Side-chain replacements in an antibody Fv modelled against nitrile hydratase subunit beta

The starting design is an antibody Fv that sits against a mostly helical surface of nitrile hydratase subunit beta from Alphaproteobacteria. All structures and effects on binding described here are computed predictions, and none comes from a laboratory measurement.

Target sequence, which may be one domain of the protein: MNTANPQLEGLYLAVAAINRLLVEKGVLSHEEIQGALQAAERTVLADDKPLAVSTSHQKAIAFPIRLLLLANEASEQGTKCCFEDLAREVGRRT

Starting design: VH: QVQLQQSGPRLVRPSQTLSLTCAISGDSVSTTGTIWSWIRQSPSRGLEWLGRTSYHSKWLNDYAVSVKSRITVNPDTSRNQFTLQLNSVTPEDTALYYCARPDASLSLFSEALDYWGQGTLVTVSS VL: QSALTQPASVSGSPGQSITISCTGTSSGKVSKSDLSWYQQHPDKAPKVLLYEGSKRPSGVSSRFSGSKSGNTASLTISGLQAEDQADYHCSSYYIMKGIVFGGGTKLTVL

Predicted structure:
């Protein structure tokens, strides 16, 4: 799903671009975007109550959220990163 | 408990290769997600991150721009260690060298280095 | 990579609070999420005091706290003690570029 699907890669990059534009226009801050994405991550990771969800499945659902978290952080830092850089960093840290 | 033990020569001549080893106990160099780093410290430049190696399906290496053309960090799974090689050294490479790694609970954003080797003072001089 | 700027030295008396700053440059911005603080006693390796700007690892005293305002992060040491005399380094992790350290601050306890 993550690196093997170019259409999903395109979607993640498009969302990251929209997030950057929202910050540039002063509509949202990097902190607000991070908070929203972290809330989504918490929801995904807490989704193991009565139905067992594999670690591999949780990683797959969390991957786009974590990729966008890193893209937002890179934008705040002024660091230019391609999709492969961000995806590799998500995989290294999870 | 994770421990990092450094070894290597303390004197290197200009234009040669500086080579240091960091032996790991209490963990494996190939543990997925663990990051193994080299840092140096000198009076003129303070603390300076040099590079890292980590294993996630394959070995991934990242190097500081300032040394990227001269540095290699190599894991050695058979000896459970990782090495620093810095080519074409000059006296400006004289420093106290450390290996380090972050805590196992590394966050998505942070790379705070919790475990450090004892340090190796390397002098580059003719 | 860009430098993080710290004062070369600060001093304080036992029992007081002191603050050490870490300011980003035009090419290196400070983000709370990426920021760490280290304490280094003479002839010792650095030790993590704070990560993600203000989180303390297990075993680090609550006298150490962190904050950020604009492009400046601050380490505050309250109830200053003689053993706090050390060098203090800030660092920031820049995705794919690695760790950048500040120049370090020597704290003297008078």
């Amino acid at each position: 799903m993550n690196t093997a699907n170019p259409q999903l890669e395109g979607l993640y990059l498009a969302v990251a671009a929209i997030n950057r534009l929202l910050v540039e226009k002063g509509v949202l801050s990097h902190e607000e975007i991070q908070g929203a994405l972290q809330a989504a991550e918490r929801t995904v990771l807490a989704d193991d109550k009565p139905l067992a969800v594999s670690t591999s499945h949780q990683k797959a659902i969390a991957f786009p959220i974590r990729l966008l978290l890193l893209a937002n952080e890179a934008s705040e830092q002024g660091t230019k990163c391609c999709f492969e850089d961000l995806a590799r960093e998500v995989g290294r840290r999870t | 408990q994770v421990q990092l033990q450094q070894s290597g020569p303390r004197l290197v001549r200009p234009s040669q290769t500086l080579s240091l080893t960091c032996a790991i106990s209490g963990d494996s160099v190939s543990t997925t997600g663990t990051i193994w780093s080299w840092i140096r410290q000198s009076p003129s430049r303070g603390l300076e991150w040099l590079g890292r190696t980590s294993y996630h399906s394959k070995w991934l290496n990242d190097y500081a721009v300032s040394v990227k053309s001269r540095i290699t960090v190599n894991p050695d799974t058979s000896r459970n260690q990782f090495t620093l090689q810095l080519n074409s050294v000059t006296p400006e490479d004289t420093a106290l060298y450390y290996c380090a790694r972050p805590d196992a609970s590394l966050s998505l954003f942070s790379e705070a280095l919790d475990y450090w080797g004892q340090g190796t003072l390397v002098t580059v001089s003719s | 990579q860009s430098a993080l700027t710290q004062p070369a030295s600060v001093s304080g008396s036992p029992g007081q609070s002191i603050t050490i700053s870490c300011t980003g440059t035009s090419s290196g911005k400070v983000s709370k999420s990426d920021l760490s603080w280290y304490q280094q006693h003479p002839d010792k390796a650095p030790k993590v005091l704070l990560y993600e700007g203000s989180k303390r690892p297990s075993g680090v005293s609550s006298r150490f706290s962190g904050s950020k305002s604009g492009n400046t992060a601050s380490l505050t040491i309250s109830g200053l003690q003689a053993e706090d005399q050390a060098d203090y380094h800030c660092s920031s992790y820049y995705i794919m570029k690695g760790i950048v350290f500040g120049g370090g601050t020597k704290l003297t306890v008078l």

Residues are numbered sequentially along each chain, without an antibody numbering scheme. Binder residues carry the label VH or VL, and unlabelled residues belong to the target.

VH faces a group of target arginines. VH Asp62 forms salt bridges with Arg88 and Arg92, VH Glu111 pairs with Arg93, and VH Arg52 pairs with the neighbouring Glu89. In CDR-H3, VH Leu108 and VH Phe109 cover a hydrophobic patch at Leu69 and Leu70. VL meets a more acidic surface, with CDR-L1 beside Glu73, Glu76 and Gln77, and CDR-L3 reaching from Gln77 to Cys81, Asp85 and Glu89.

1. How does VL D34S, in CDR-L1, compare with the starting design?

Prediction: It outperforms the start in silico and is carried forward. VL Asp34 hydrogen-bonds to Gln77 but holds a negative charge close to the target's Glu73. Serine stays against Glu73 and forms a hydrogen bond with it. The likely benefit is that a neutral hydroxyl turns repulsion between carboxylates into a favorable contact.

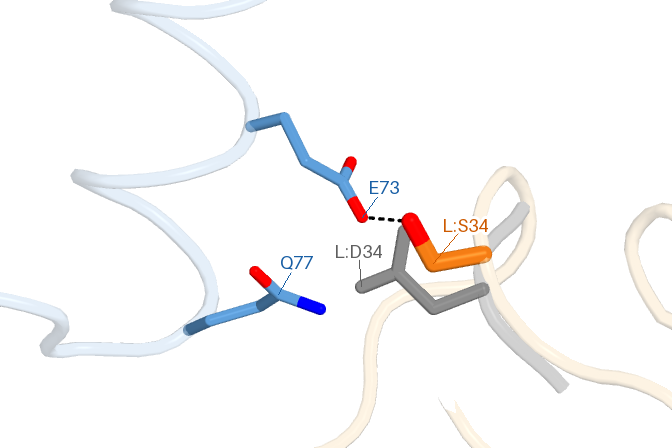
VL D34S beside target Glu73 and Gln77, with the old side chain in gray, the new one in orange and target residues in blue. Dashes in these pictures mark polar contacts in a single prediction; only those that persist from model to model count as bonds in the text.

2. What happens with VL Y94T, which puts a short, branched side chain into CDR-L3?

Prediction: The variant ranks lower than the best design so far, so tyrosine stays. VL Tyr94 rests against Gln77, whereas threonine only grazes Gln77 and Thr79. Neighbouring VL Ile95 gains contacts while CDR-H3 loses some. Threonine is probably too short to supply the packing surface of the ring.

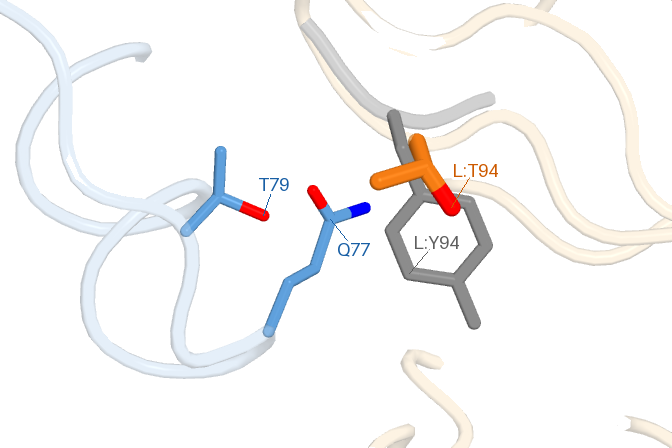
VL Y94T with target Gln77 and Thr79.

3. What is the effect of VH L108Y, an aromatic replacement in CDR-H3?

Prediction: The ranking is about the same, and leucine is retained. Either residue lies against Arg66, Arg93 and Thr94 and hydrogen-bonds to Arg93 through its backbone. The site appears to have room for a ring without offering it any new partner.

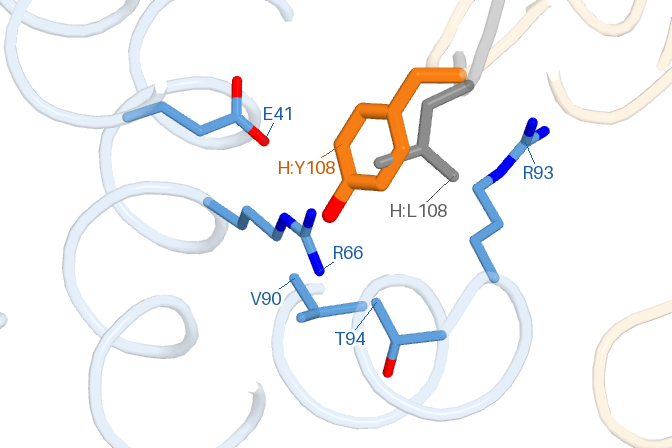
VH L108Y among target Glu41, Arg66, Val90, Arg93 and Thr94.

4. How does the design respond to VL S31Y in CDR-L1?

Prediction: It is far inferior by the score, and the replacement is dropped. VL Ser31 sits against Glu76 and Gln77. The tyrosine variant cannot be placed reliably on the target, so there are no new contacts to interpret. Crowding by the large ring is one possible cause.

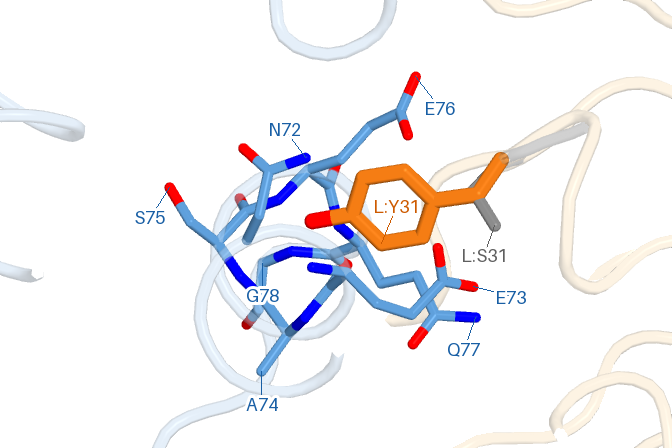
VL S31Y laid onto the earlier design's pose, beside the target stretch from Asn72 to Gly78.

5. Where does VL I95Y, in CDR-L3, rank?

Prediction: It ranks far lower than the best design so far, which keeps its isoleucine. VL Ile95 nestles among Leu70, Thr79, Cys81, Asp85, Leu86 and Glu89. Tyrosine retains only Cys81 and Glu89, and some CDR-H3 packing also disappears. This partly hydrophobic site seems to suit a compact, branched side chain much better than a long, flat one with a polar tip.

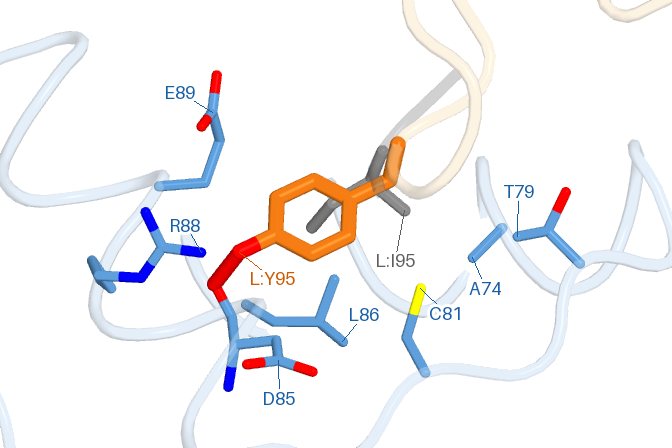
VL I95Y with target residues including Thr79, Cys81, Asp85, Leu86 and Glu89.

6. What follows from the paired replacements VL S31D + VL Y93T?

Prediction: The pair underperforms in silico, and neither is kept. Where serine touches Glu76 and Gln77, VL Asp31 hydrogen-bonds to Gln77 but brings negative charge near Glu73 and Glu76. In CDR-L3, VL Thr93 preserves the backbone hydrogen bond to Gln77 but loses the tyrosine's hydrogen bond to Glu89 and its packing against Glu89 and Arg93. Both repulsion and lost packing could contribute, and this variant cannot separate them.

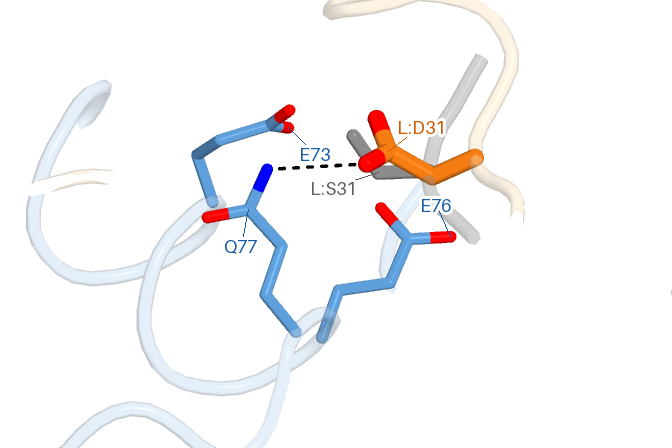
VL S31D with target Glu73, Glu76 and Gln77.

7. How does VL M96K, which adds a positive charge to CDR-L3, fare?

Prediction: It is superior by the score and joins VL D34S in the best design so far. VL Met96 simply leans on Asp85. Lysine keeps that contact, adds a salt bridge to Asp85, touches Cys81 and hydrogen-bonds to the backbone of Lys80. Its long chain plausibly packs much as methionine does, while the charged tip complements the acidic target residue.

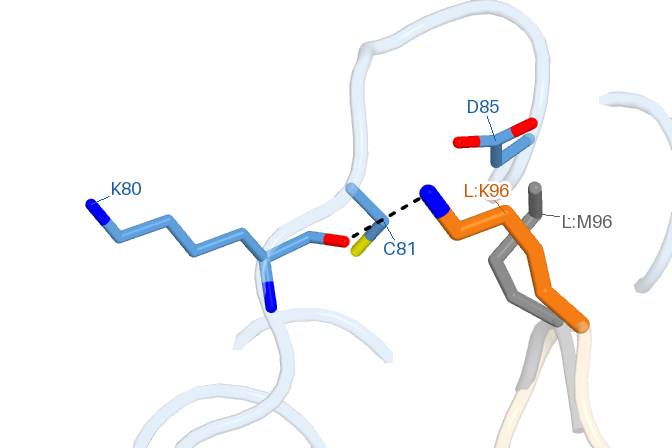
VL M96K with target Lys80, Cys81 and Asp85.

8. What does VL S31N, an exchange between neutral polar residues, do?

Prediction: The variant underperforms in silico by a wide margin, so serine remains. Asparagine touches Glu76 and Gln77 just as serine does. Elsewhere, VL Tyr93 loses its packing against Glu89, and VL Ile95 loses Leu86. The larger amide may nudge VL out of position, but the local contacts do not explain so large a drop.

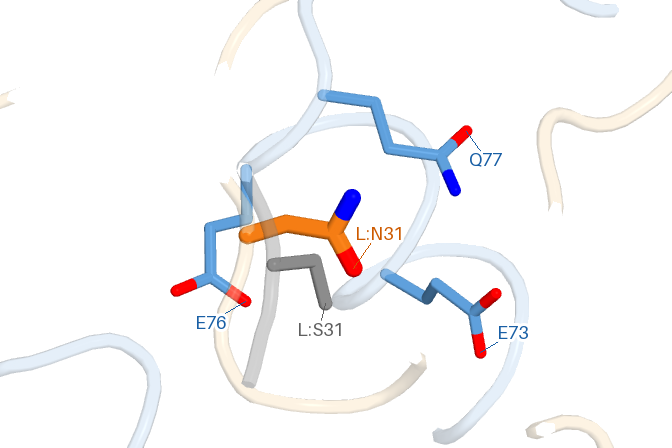
VL S31N beside target Glu73, Glu76 and Gln77.

9. How does VL V30H, in the same CDR-L1 loop, compare?

Prediction: It is roughly level with the best design so far and is not adopted. Valine only brushes Glu76, and histidine is similarly marginal against Glu76 and Gln77. Some other VL contacts shift, but this position probably lies too near the rim for the replacement to matter much.

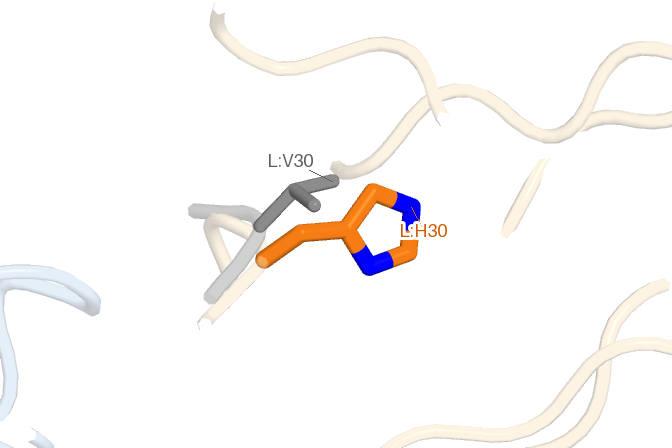
VL V30H, with no target residue close enough to be drawn.

10. What comes of adding a hydroxyl to CDR-H3 through VH F109Y?

Prediction: The ranking hardly moves, and phenylalanine stays. VH Phe109 contacts Arg66, Leu70, Val90 and Arg93. Tyrosine instead lies against Leu69 and Leu70 and hydrogen-bonds to Glu41. This looks like an even trade, with either ring able to cover Leu70.

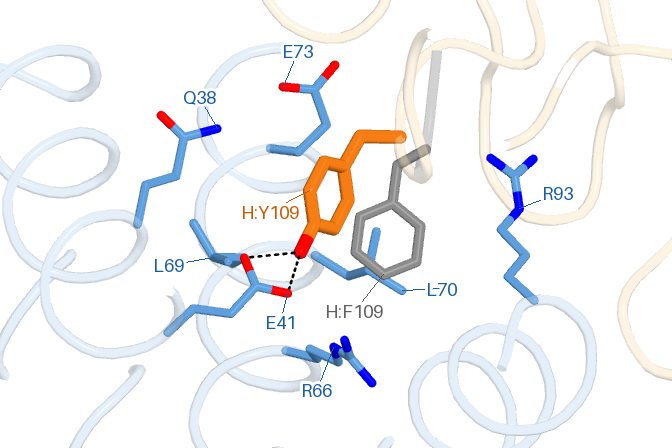
VH F109Y with target residues including Glu41, Arg66, Leu69, Leu70 and Arg93.

11. What is the outcome of VL S31F, which places a nonpolar ring in CDR-L1?

Prediction: This variant is inferior by the score and is set aside. Phenylalanine keeps the serine's contacts with Glu76 and Gln77, while CDR-H3 rearranges, with VH Leu108 leaving Arg93 for Leu69 and Leu70. These contacts give no clear cause. Since tyrosine, asparagine and phenylalanine all rank below serine, a small side chain seems preferred, although the penalty does not simply grow with size.

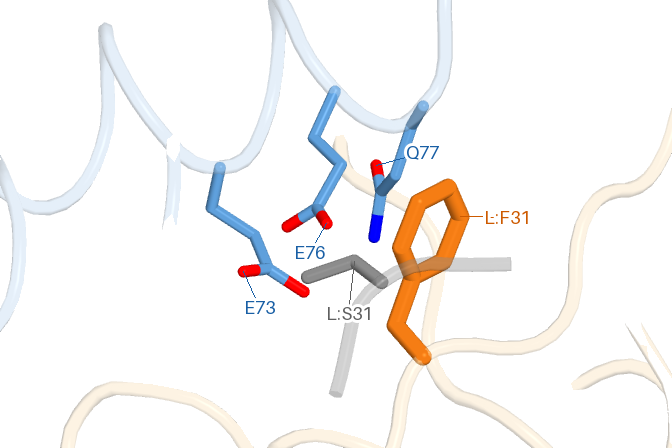
VL S31F near target Glu73, Glu76 and Gln77.

12. How does the combination VH L108D + VL Y94T perform?

Prediction: It ranks far lower, leaving the best design so far unchanged. Beforehand, VH Leu108 lies against Arg66 and Arg93, and VL Tyr94 against Gln77. Afterwards, the modelled complex is too uncertain to assign contacts. VL Y94T alone is unfavorable in variant 2, and the steeper fall here suggests that aspartate adds a cost, perhaps by removing nonpolar packing. That is tentative, since VH L108D is not tried alone and the background now includes VL M96K.

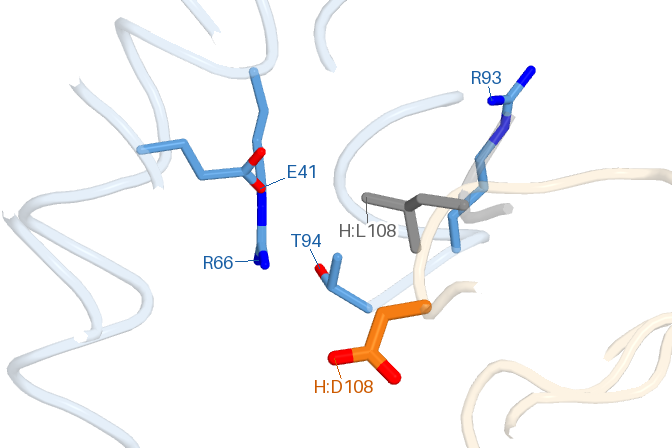
VH L108D with target Glu41, Arg66, Arg93 and Thr94.

13. What results from VH H56N + VL Y93F, in CDR-H2 and CDR-L3?

Prediction: Together they outperform the best design so far in silico, and both are carried forward. VH His56 touches Gly91 and hydrogen-bonds to its backbone, whereas asparagine bonds to the backbones of Gly91 and Arg92 and rests against Arg92. VL Phe93 gives up the tyrosine's hydrogen bond to Glu89 but still packs there and keeps its backbone bond to Gln77. The amide may suit the backbone groups at the end of the target helix, and the tyrosine hydroxyl appears dispensable, but neither replacement can be credited separately.

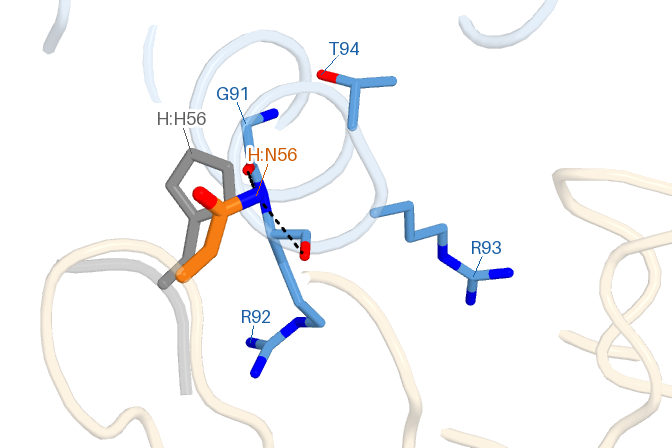
VH H56N with target Gly91, Arg92, Arg93 and Thr94.

14. What is the effect of VH P102A, near the start of CDR-H3?

Prediction: The variant ranks higher and becomes the best design so far. Neither proline nor alanine makes a lasting contact with the target, so the effect appears indirect. VH Ala104 now touches Arg93, the backbone hydrogen bond to Arg93 passes from VH Leu108 to VH Ser107, and VH Asn56 reaches the backbone of Thr94. VH Ile35 and VH Phe109 lose some packing. Removing proline's backbone constraint may let the loop settle more favorably around Arg93.

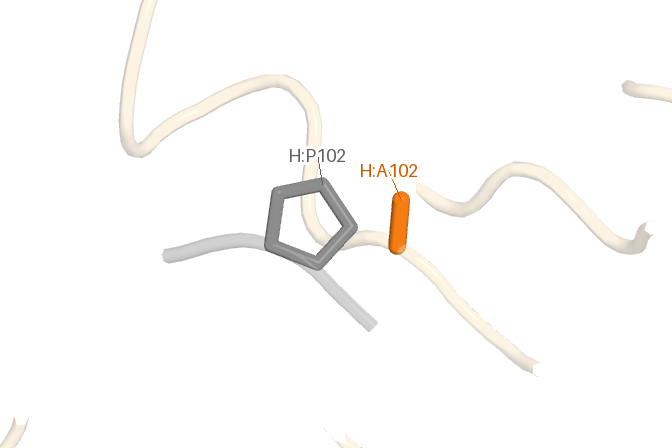
VH P102A, with no target residue near enough to be shown.

15. Where does VH E111W + VL S31N, in CDR-H3 and CDR-L1, stand?

Prediction: By the score it is inferior, and neither replacement is kept. VH Trp111 removes the glutamate's like-charge approach to Glu89, hydrogen-bonds to that residue and lies against Leu70 and Glu73, but the salt bridge to Arg93 is gone. VL Asn31 retains the serine's contacts with Glu73 and Glu76 and adds a hydrogen bond and packing with Gln77. Because VL S31N alone is strongly unfavorable in variant 8, the decline cannot be pinned on tryptophan. Added contacts evidently do not guarantee a higher rank.

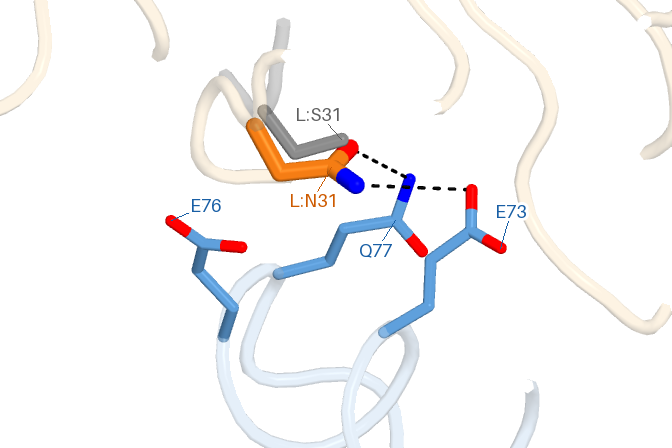
VL S31N from the paired variant, with target Glu73, Glu76 and Gln77.

The best design overall is variant 14, which carries VH H56N + VH P102A + VL D34S + VL Y93F + VL M96K. It ranks far higher than the starting design, and its interface is predicted with confidence.

Final design: VH: QVQLQQSGPRLVRPSQTLSLTCAISGDSVSTTGTIWSWIRQSPSRGLEWLGRTSYNSKWLNDYAVSVKSRITVNPDTSRNQFTLQLNSVTPEDTALYYCARADASLSLFSEALDYWGQGTLVTVSS VL: QSALTQPASVSGSPGQSITISCTGTSSGKVSKSSLSWYQQHPDKAPKVLLYEGSKRPSGVSSRFSGSKSGNTASLTISGLQAEDQADYHCSSFYIKKGIVFGGGTKLTVL

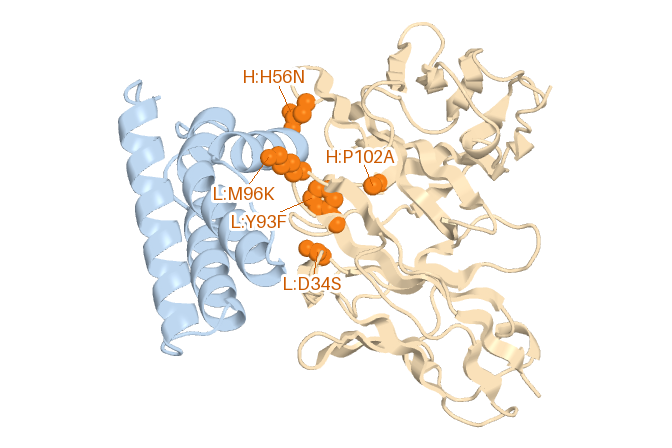
The whole final complex, with the target in pale blue, the binder in pale orange and the side chains that differ from the start as orange spheres.

On the target's acidic surface, the predictions favor small, neutral hydroxyl side chains at VL Ser31 and VL Ser34, beside Glu73, Glu76 and Gln77, and a positive charge at VL Lys96, opposite Asp85. In CDR-L3 they also favor the ring of VL Tyr94 against Gln77 and the compact, branched VL Ile95 against Leu70 and Cys81. VL Phe93 against Glu89 and VH Asn56 against the backbone around Gly91 and Arg92 are supported as a pair.

Around the target's arginines, the modelled interface keeps the salt bridges of VH Arg52, VH Asp62 and VH Glu111, although no variant isolates their value. Large, mostly nonpolar side chains at VH Leu108 and VH Phe109 cover Leu69 and Leu70, with tyrosine tolerated at either position. Away from direct contact, VH Ala102 is preferred to proline.

The predictions argue against placing an acidic side chain beside Glu73, enlarging VL Ser31, shortening VL Tyr94 to threonine or exchanging VL Ile95 for tyrosine. With less certainty, they also disfavor aspartate in place of VH Leu108.